Designing a nanobody against a Halobacillus trueperi restriction endonuclease

The target was a restriction endonuclease, a DNA-cutting enzyme, from Halobacillus trueperi, or possibly just one domain of it. Its site brought together helices, strands and loops, with hydrophobic side chains lying among charged ones.

Target sequence: MEEIDSMSGIQFETVLSHLLRSEGYDVKRTPKSGDYGADLVLRKGSDVIVVQAKRSSNNIGISAVNEIVGASGYYKANKRWVITNQFYTNAAIVQAHKNKVKLLDRDDLILMLRHYNKNSIKRKPILKDISKEKTNLWR

Starting nanobody: QVQLVESGGGLVQPGGRLRLSCAASGFTFSNFSMQWYRQSPGTERELVAAISSSGARKDYGDSVKGRFTISRDNAKTTVYLEMNSLKPEDTATYYCSAGGGLKEYWGRGTQVTVSS

Folding the sequences together gives this model.
């Protein structure tokens, strides 16, 4: 995780794109123009998922949740996710539950990285990290 | 095959108590957070309680704080919900859920009915 913590936001989106594609999602990165509120759009089966990617030094607040709620209307997405290398404030968790936003925190990201590295189909390991604990409790 | 199997539901008087269990198999239980949800007919599913993979963090919905306690036994791959001071409003189907990374698993539910 230390490598992710030192990344730019653009590098973080690239890592997330690789992780999500390895899970079978079609991943499109959004243009940075306008106020649409999503960094990635995922497609798999009938699911269209808007994602806000937050590489941060601090816990993620309510604004990321509000942004992805708005983005789901624009992109006609049926699912809304926020993904971070950190954790969420209580306000963000409450808002996400009310608006059916999936929050993926640092511990979720660690498990995704482990799964990616375990799948040995000639992939370069993205990161070497074995951290545990502090999972986002709300789903 | 992943399984989450809830048990311990039933009919109970107001003010009574129940203990729900959720037996888990088919995944590395100690890597997953666990949750209890409930749903009454005609309503949306409501988050009741959650517990981190280690058991160190626990959170509760406002309507059950002080009355319900979530716990887990990683050696038995089981999560529990102790329900005290039960009210008619607690009548619902209770679902066990597991989350870790992108993985999310659900049980089939167990009925809890609080009535005279």
């Amino acid at each position: 995780m230390e490598e992710i913590d030192s990344m730019s936001g653009i590098q973080f989106e690239t890592v997330l794109s690789h992780l999500l594609r390895s899970e079978g999602y079609d991943v499109k990165r959004t243009p940075k123009s306008g106020d649409y509120g999503a960094d990635l759009v995922l497609r798999k089966g009938s699911d269209v998922i808007v994602v806000q990617a937050k590489r941060s030094s601090n816990n993620i607040g309510i604004s990321a949740v509000n942004e992805i709620v708005g983005a789901s209307g624009y992109y006609k997405a049926n699912k809304r996710w926020v993904i971070t290398n950190q954790f969420y404030t209580n306000a963000a968790i409450v808002q996400a539950h009310k608006n059916k936003v999936k929050l993926l925190d640092r511990d979720d990201l660690i498990l995704m990285l482990r799964h990616y590295n375990k799948n040995s189909i000639k992939r370069k390991p993205i990161l070497k990290d074995i951290s545990k604990e502090k999972t986002n409790l709300w789903r | 095959q992943v399984q989450l199997v809830e048990s311990g539901g039933g009919l109970v008087q107001p003010g009574g108590r129940l203990r729900l269990s959720c037996a888990a198999s088919g995944f590395t239980f100690s890597n997953f957070s666990m949750q209890w949800y409930r749903q009454s007919p005609g309503t949306e599913r409501e988050l009741v309680a959650a517990i981190s993979s280690s058991g160190a963090r626990k959170d509760y919905g406002d309507s059950v704080k002080g009355r319900f306690t979530i716990s887990r036994d990683n050696a038995k791959t089981t999560v529990y919900l102790e329900m005290n001071s039960l009210k008619p409003e607690d009548t619902a189907t209770y679902y066990c859920s597991a989350g870790g990374g992108l993985k999310e698993y659900w049980g089939r539910g167990t009925q809890v009915t609080v009535s005279s």

Residues are numbered sequentially along each chain, without an antibody numbering scheme. All structures and binding effects here were computed, and would need confirming by experiment.

At the start, the binder's CDR3 loop reached the target through Gly101, Leu102 and Glu104, and CDR1 through Asn31. From the framework, Leu47 lay against target His97, and Glu44 formed a salt bridge with target Lys100. Each variant was made from the best design so far, the reference, and compared with it.

1. The first replacement was glutamate 104 to tyrosine, in the binder's CDR3, where the glutamate formed a salt bridge with target Lys102. Predicted binding was reduced, and the starting design stayed as the reference. The variant could not be placed reliably on the target, perhaps because a neutral ring cannot supply the lysine's countercharge.

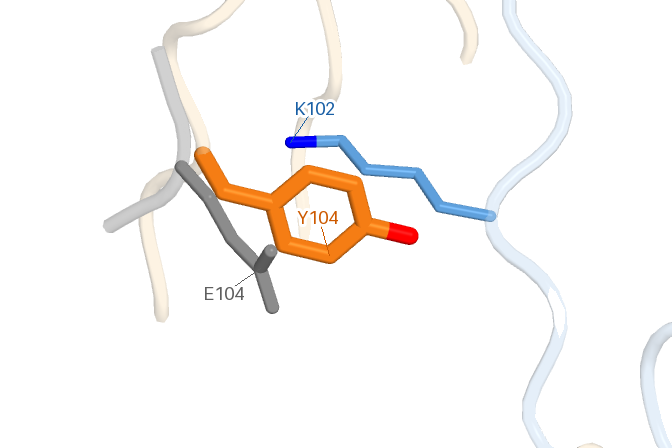
Glutamate 104 to tyrosine beside target Lys102, with the old side chain gray, the new one orange and target residues blue. Only one of the repeated predictions is pictured each time, with dashes for its possible hydrogen bonds; the discussion ignores those that don't recur across predictions.

2. Nearby in CDR3, leucine 102 was changed to glutamine. The leucine nestled against target Leu20, Glu23, Trp81 and Met112. This variant was a poorer predicted binder, with no dependable pose. A polar amide probably gives up favorable contact with water for little return in such a hydrophobic patch.

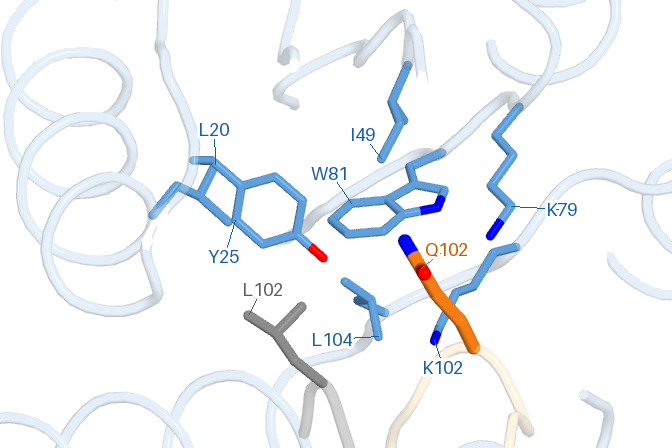
Leucine 102 to glutamine, overlaid on the earlier pose near target Leu20, Tyr25, Trp81 and Leu104.

3. This variant combined asparagine 31 to serine, in CDR1, with leucine 102 to arginine. The asparagine rested on target Leu111, and the leucine on the patch around target Trp81. The predicted loss was large, and the binding position became uncertain. A charge in that patch was a plausible cause, although the serine may have contributed.

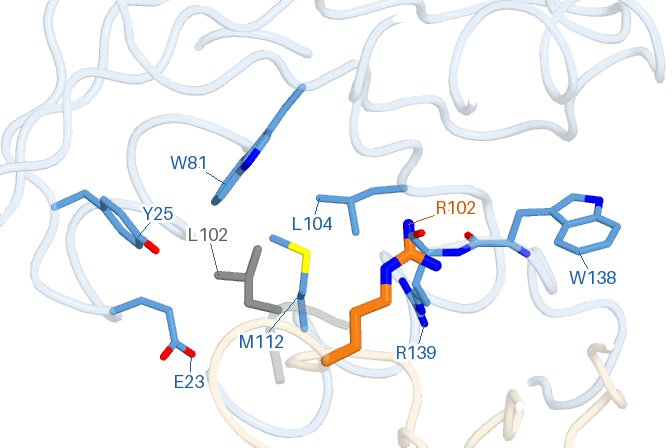
Leucine 102 to arginine, overlaid on the earlier pose near target Glu23, Tyr25, Trp81 and Met112.

4. Also in CDR1 came serine 33 to aspartate, at a position with no lasting contact with the target. The variant ranked worse. No convincing complex emerged, and there was no lost contact to explain why.

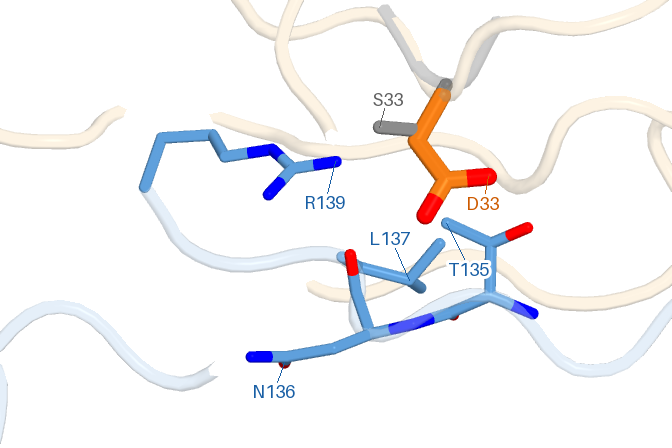
Serine 33 to aspartate, overlaid on the earlier pose near target Thr135, Asn136, Leu137 and Arg139.

5. Back in CDR3, the replacement was glycine 99 to lysine. This glycine had no consistent partner on the target. Predicted binding was greatly improved, and the variant became the reference. The lysine only brushed target Asp108, but the nanobody shifted: its Arg57 now lay against target Phe87, and its Leu102 reached target Leu104. A positive charge may have suited the acidic neighborhood, though the benefit more likely came from reseating the binder.

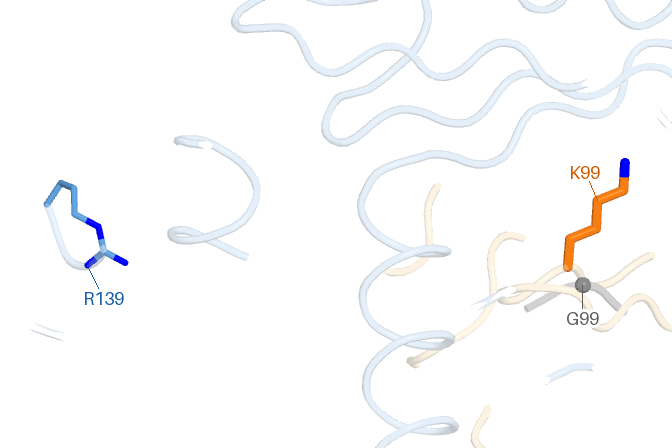
Glycine 99 to lysine, shown with target Arg139.

6. With Lys99 in place, the next CDR3 replacement was glycine 100 to histidine. The glycine grazed target Asp108 and Leu111. The result was a much poorer predicted binder, without a trustworthy pose. The loop may have lacked room for a side chain, or needed a backbone shape that glycine adopts most easily.

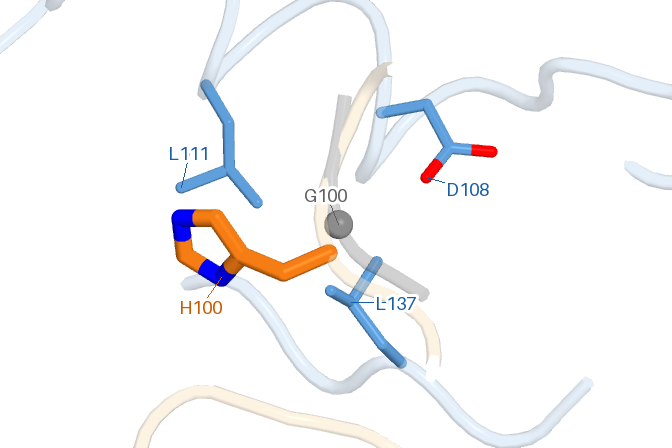
Glycine 100 to histidine, with target Asp108, Leu111 and Leu137.

7. Then came leucine 102 to proline. In the reference, this binder leucine touched target Glu23, Trp81, Leu104 and Met112. The variant ranked far worse. Proline kept much of that packing, exchanged target Leu104 for Tyr25 and made a backbone hydrogen bond to target Lys102, while binder Glu104 regained its salt bridge to that lysine. These contacts did not explain the loss; the short, rigid ring may have fitted the patch poorly or strained the loop.

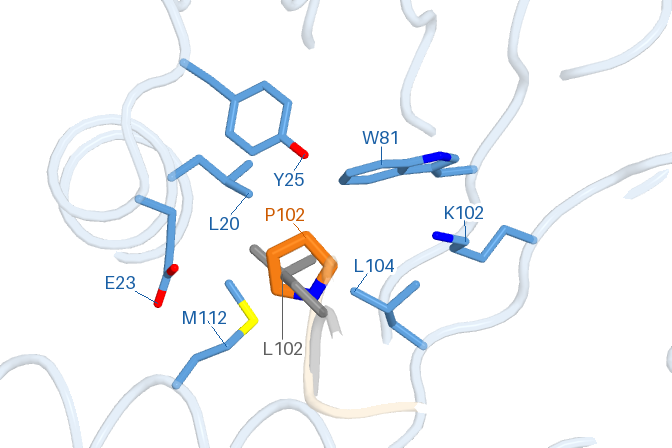
Leucine 102 to proline among target Glu23, Tyr25, Trp81, Lys102, Leu104 and Met112.

8. A more conservative replacement was leucine 102 to methionine, facing the same patch around target Trp81. It brought a predicted loss. Methionine touched target Leu20, Glu23, Tyr25, Trp81 and Met112 and made a backbone hydrogen bond to target Lys102, but no longer met target Leu104. Hydrophobicity alone seemed insufficient, and leucine's branched shape may have fitted better than a flexible chain.

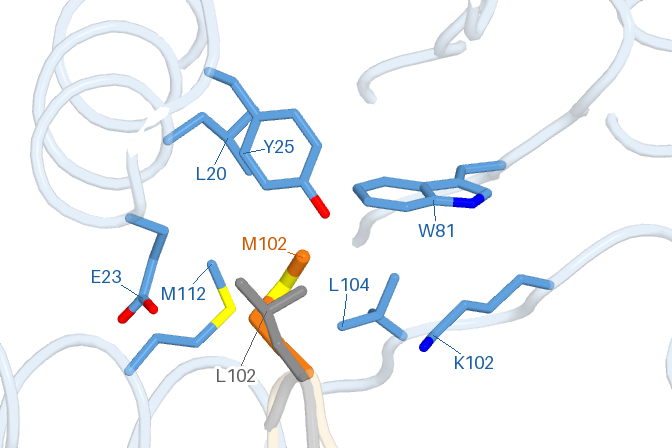
Leucine 102 to methionine among target Leu20, Glu23, Tyr25, Trp81, Leu104 and Met112.

9. The next variant changed glycine 100 to tyrosine, where CDR3 skimmed target Asp108 and Leu111. Predicted binding was sharply reduced, and no reliable pose was found. As with histidine, the ring may have crowded the target helix or distorted the loop.

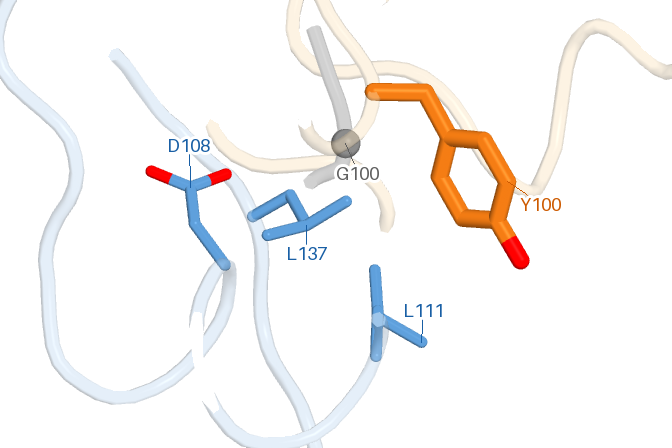
Glycine 100 to tyrosine, with target Asp108, Leu111 and Leu137.

10. Two CDR3 replacements came together: glycine 101 to glutamine and leucine 102 to serine. The glycine made a backbone hydrogen bond to target Asp108, and the leucine occupied the hydrophobic patch. This pair ranked far worse and left the pose unresolved. Serine offered little to pack with, and glutamine may have disturbed the backbone's approach, but their effects could not be separated.

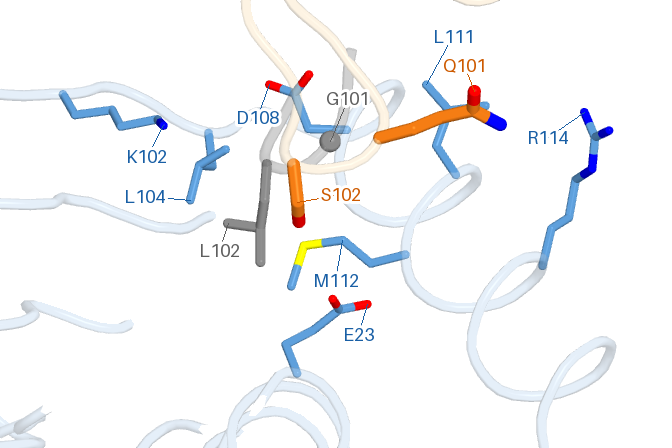
Glycine 101 to glutamine and leucine 102 to serine, overlaid on the earlier pose near target Glu23, Leu104, Asp108 and Met112.

11. Another pair was glycine 101 to lysine with leucine 102 to aspartate, again at the binder's contacts with target Asp108 and the Trp81 patch. A large predicted loss followed, with no credible placement. Aspartate would have put a negative charge among hydrophobic groups and near target Glu23, though either replacement could have been responsible.

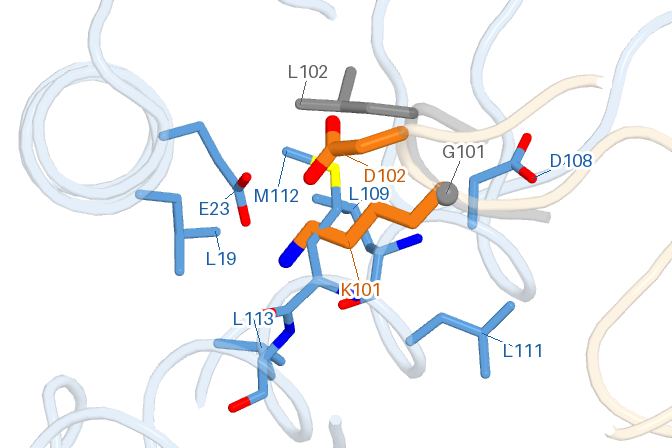
Glycine 101 to lysine and leucine 102 to aspartate, overlaid on the earlier pose near target Glu23, Asp108, Leu111 and Met112.

12. Glycine 101 to lysine was then tried alone, at the binder's backbone hydrogen bond to target Asp108. It gave a much poorer predicted binder, again with an uncertain pose, so the lysine was damaging even with binder Leu102 intact. Despite the opposite charge nearby, the close backbone approach probably left no room for a long side chain.

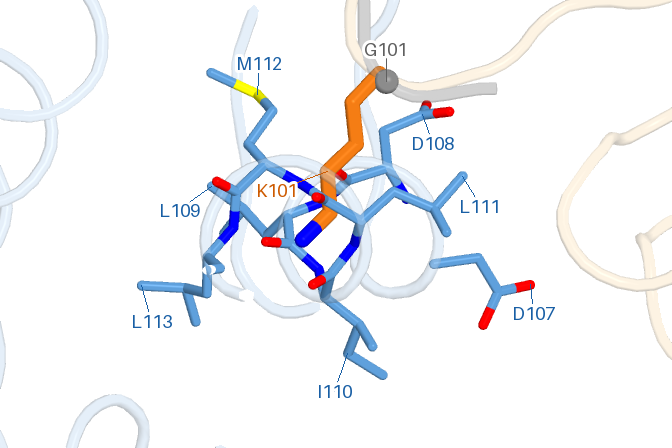
Glycine 101 to lysine, overlaid on the earlier pose near target Asp107, Asp108, Leu111 and Met112.

13. In CDR2, the replacement was arginine 57 to tyrosine. The arginine lay against target Phe87 and hydrogen-bonded to the backbone of target Tyr88. The variant ranked far worse and could not be positioned with confidence. Arginine can stack its charged end on a ring while donating hydrogen bonds, a combination tyrosine probably could not reproduce here.

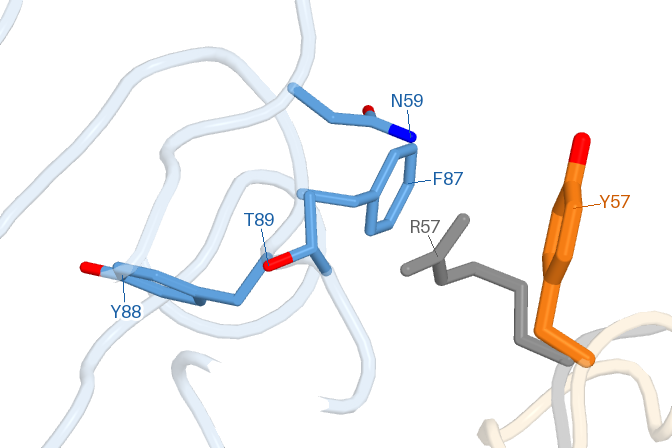
Arginine 57 to tyrosine, overlaid on the earlier pose near target Phe87, Tyr88 and Thr89.

14. Elsewhere in CDR2 came serine 53 to glycine, where the serine lightly touched target Asp107. Predicted binding was reduced. That contact faded, although binder Glu104 recovered its salt bridge with target Lys102. Removing the side chain may have left a gap or loosened the loop.

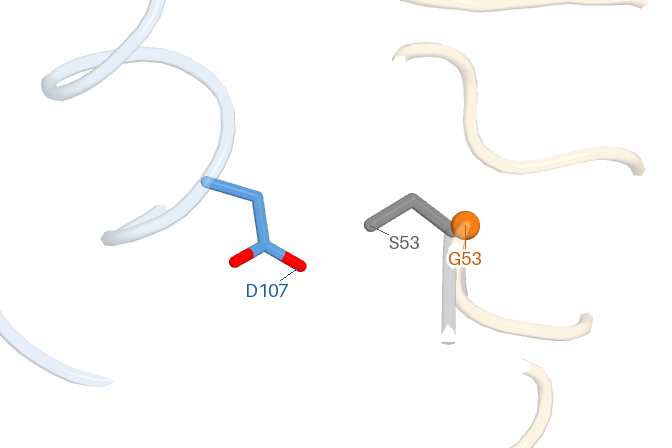
Serine 53 to glycine beside target Asp107.

15. Next was arginine 57 to glycine, at the CDR2 position that met target Phe87 and the Tyr88 backbone. The predicted loss was large, with no well-defined pose. Since neither a ring nor a bare backbone could stand in, arginine's reach and hydrogen bonding probably both mattered.

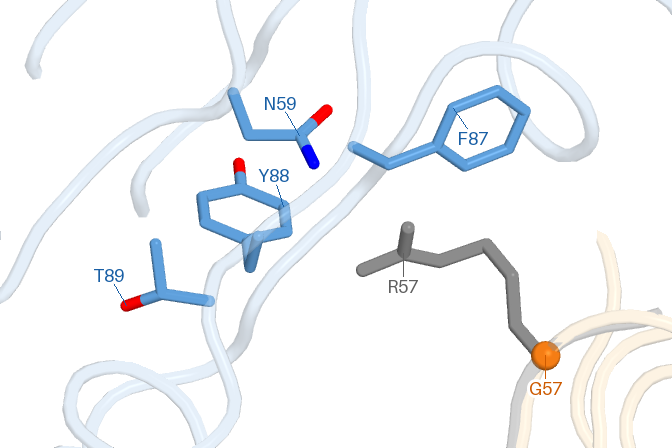
Arginine 57 to glycine, overlaid on the earlier pose near target Phe87, Tyr88 and Thr89.

16. This variant joined asparagine 31 to aspartate, in CDR1, with serine 53 to proline, in CDR2. The asparagine rested on target Leu111, and the serine just reached target Asp107. Together they made a better predicted binder, which became the reference. The aspartate kept the Leu111 contact and added a salt bridge to target Arg114, the proline packed against target Asp107, and binder Glu104 again paired with target Lys102. Charge pairing and a firmer CDR2 may both have helped, but neither replacement was tested alone.

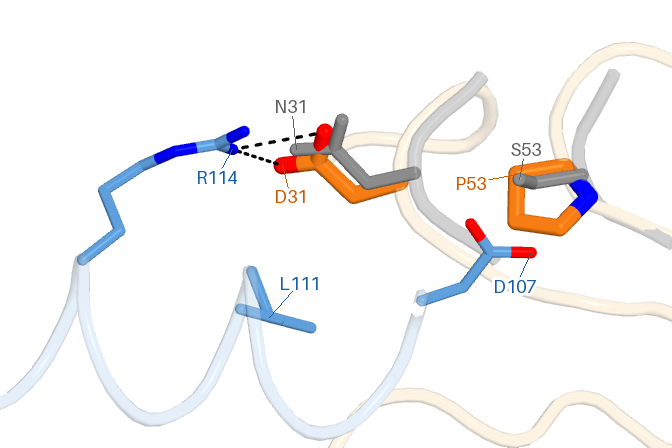
Asparagine 31 to aspartate and serine 53 to proline, with target Asp107, Leu111 and Arg114.

17. On that background, CDR2 received the replacement aspartate 59 to phenylalanine. The aspartate lay against target Ile93. Predicted binding was improved, and this variant took over as the reference. The ring spread across target Asn90, Ile93 and Val94, a largely hydrophobic helix face that probably suited it better than a carboxylate.

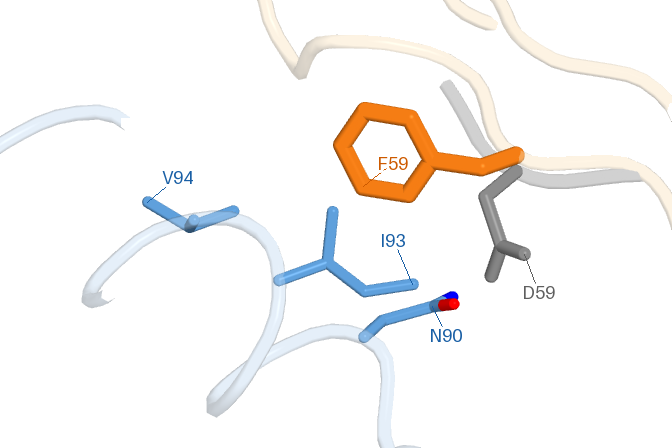
Aspartate 59 to phenylalanine, with target Asn90, Ile93 and Val94.

18. In CDR3, glycine 100 to threonine changed the residue that skimmed target Asp108 and Leu111. The variant ranked far worse, and the reference stood. Threonine made the same faint contacts, so these did not explain the loss. Taken with histidine and tyrosine, it suggested that the loop needed glycine's backbone freedom or its lack of bulk.

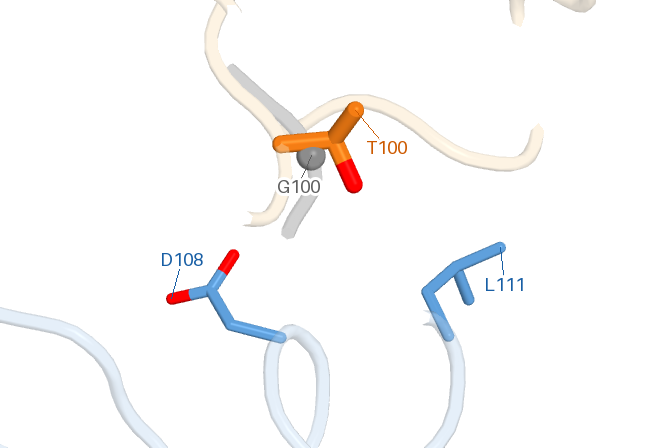
Glycine 100 to threonine, with target Asp108 and Leu111.

The best design overall was variant 17, carrying asparagine 31 to aspartate, serine 53 to proline, aspartate 59 to phenylalanine and glycine 99 to lysine. It ranked far better than the start, and its interface was predicted with confidence.

Final nanobody: QVQLVESGGGLVQPGGRLRLSCAASGFTFSDFSMQWYRQSPGTERELVAAISPSGARKFYGDSVKGRFTISRDNAKTTVYLEMNSLKPEDTATYYCSAKGGLKEYWGRGTQVTVSS

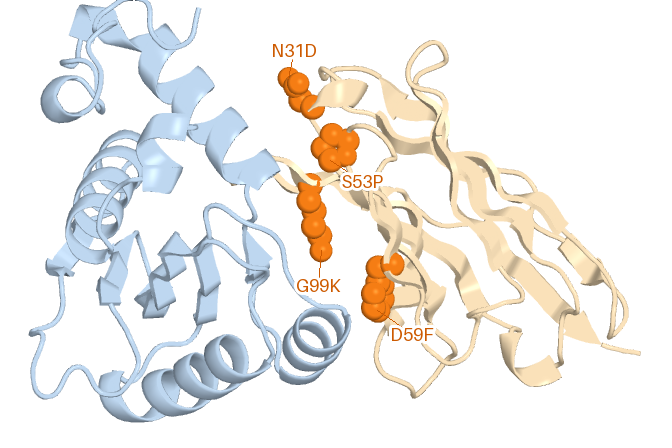
The final complex, with the target pale blue, the binder pale orange and the side chains that differ from the start as orange spheres.

So what did this target want from a binder? In CDR3, the predictions favored a branched, hydrophobic leucine at 102, against target Leu20, Glu23, Trp81, Leu104 and Met112. They favored glycines at 100 and 101, the latter hydrogen-bonding through its backbone to target Asp108, and an acidic residue at 104 for target Lys102. Lysine was preferred to glycine at 99, despite little direct contact.

In CDR2, they favored arginine at 57 against target Phe87, and an aromatic ring at 59 over target Asn90, Ile93 and Val94. Binder Asp31, facing target Leu111 and Arg114, and binder Pro53, on target Asp107, were supported as a pair. Framework residues Tyr37, Arg45 and Leu47 met target His97, though they were never varied.

The predictions argued against adding side chains at binder positions 100 or 101, trading Leu102 for polar, charged or differently shaped residues, giving up Arg57 or Glu104, and placing aspartate at 33 or glycine at 53.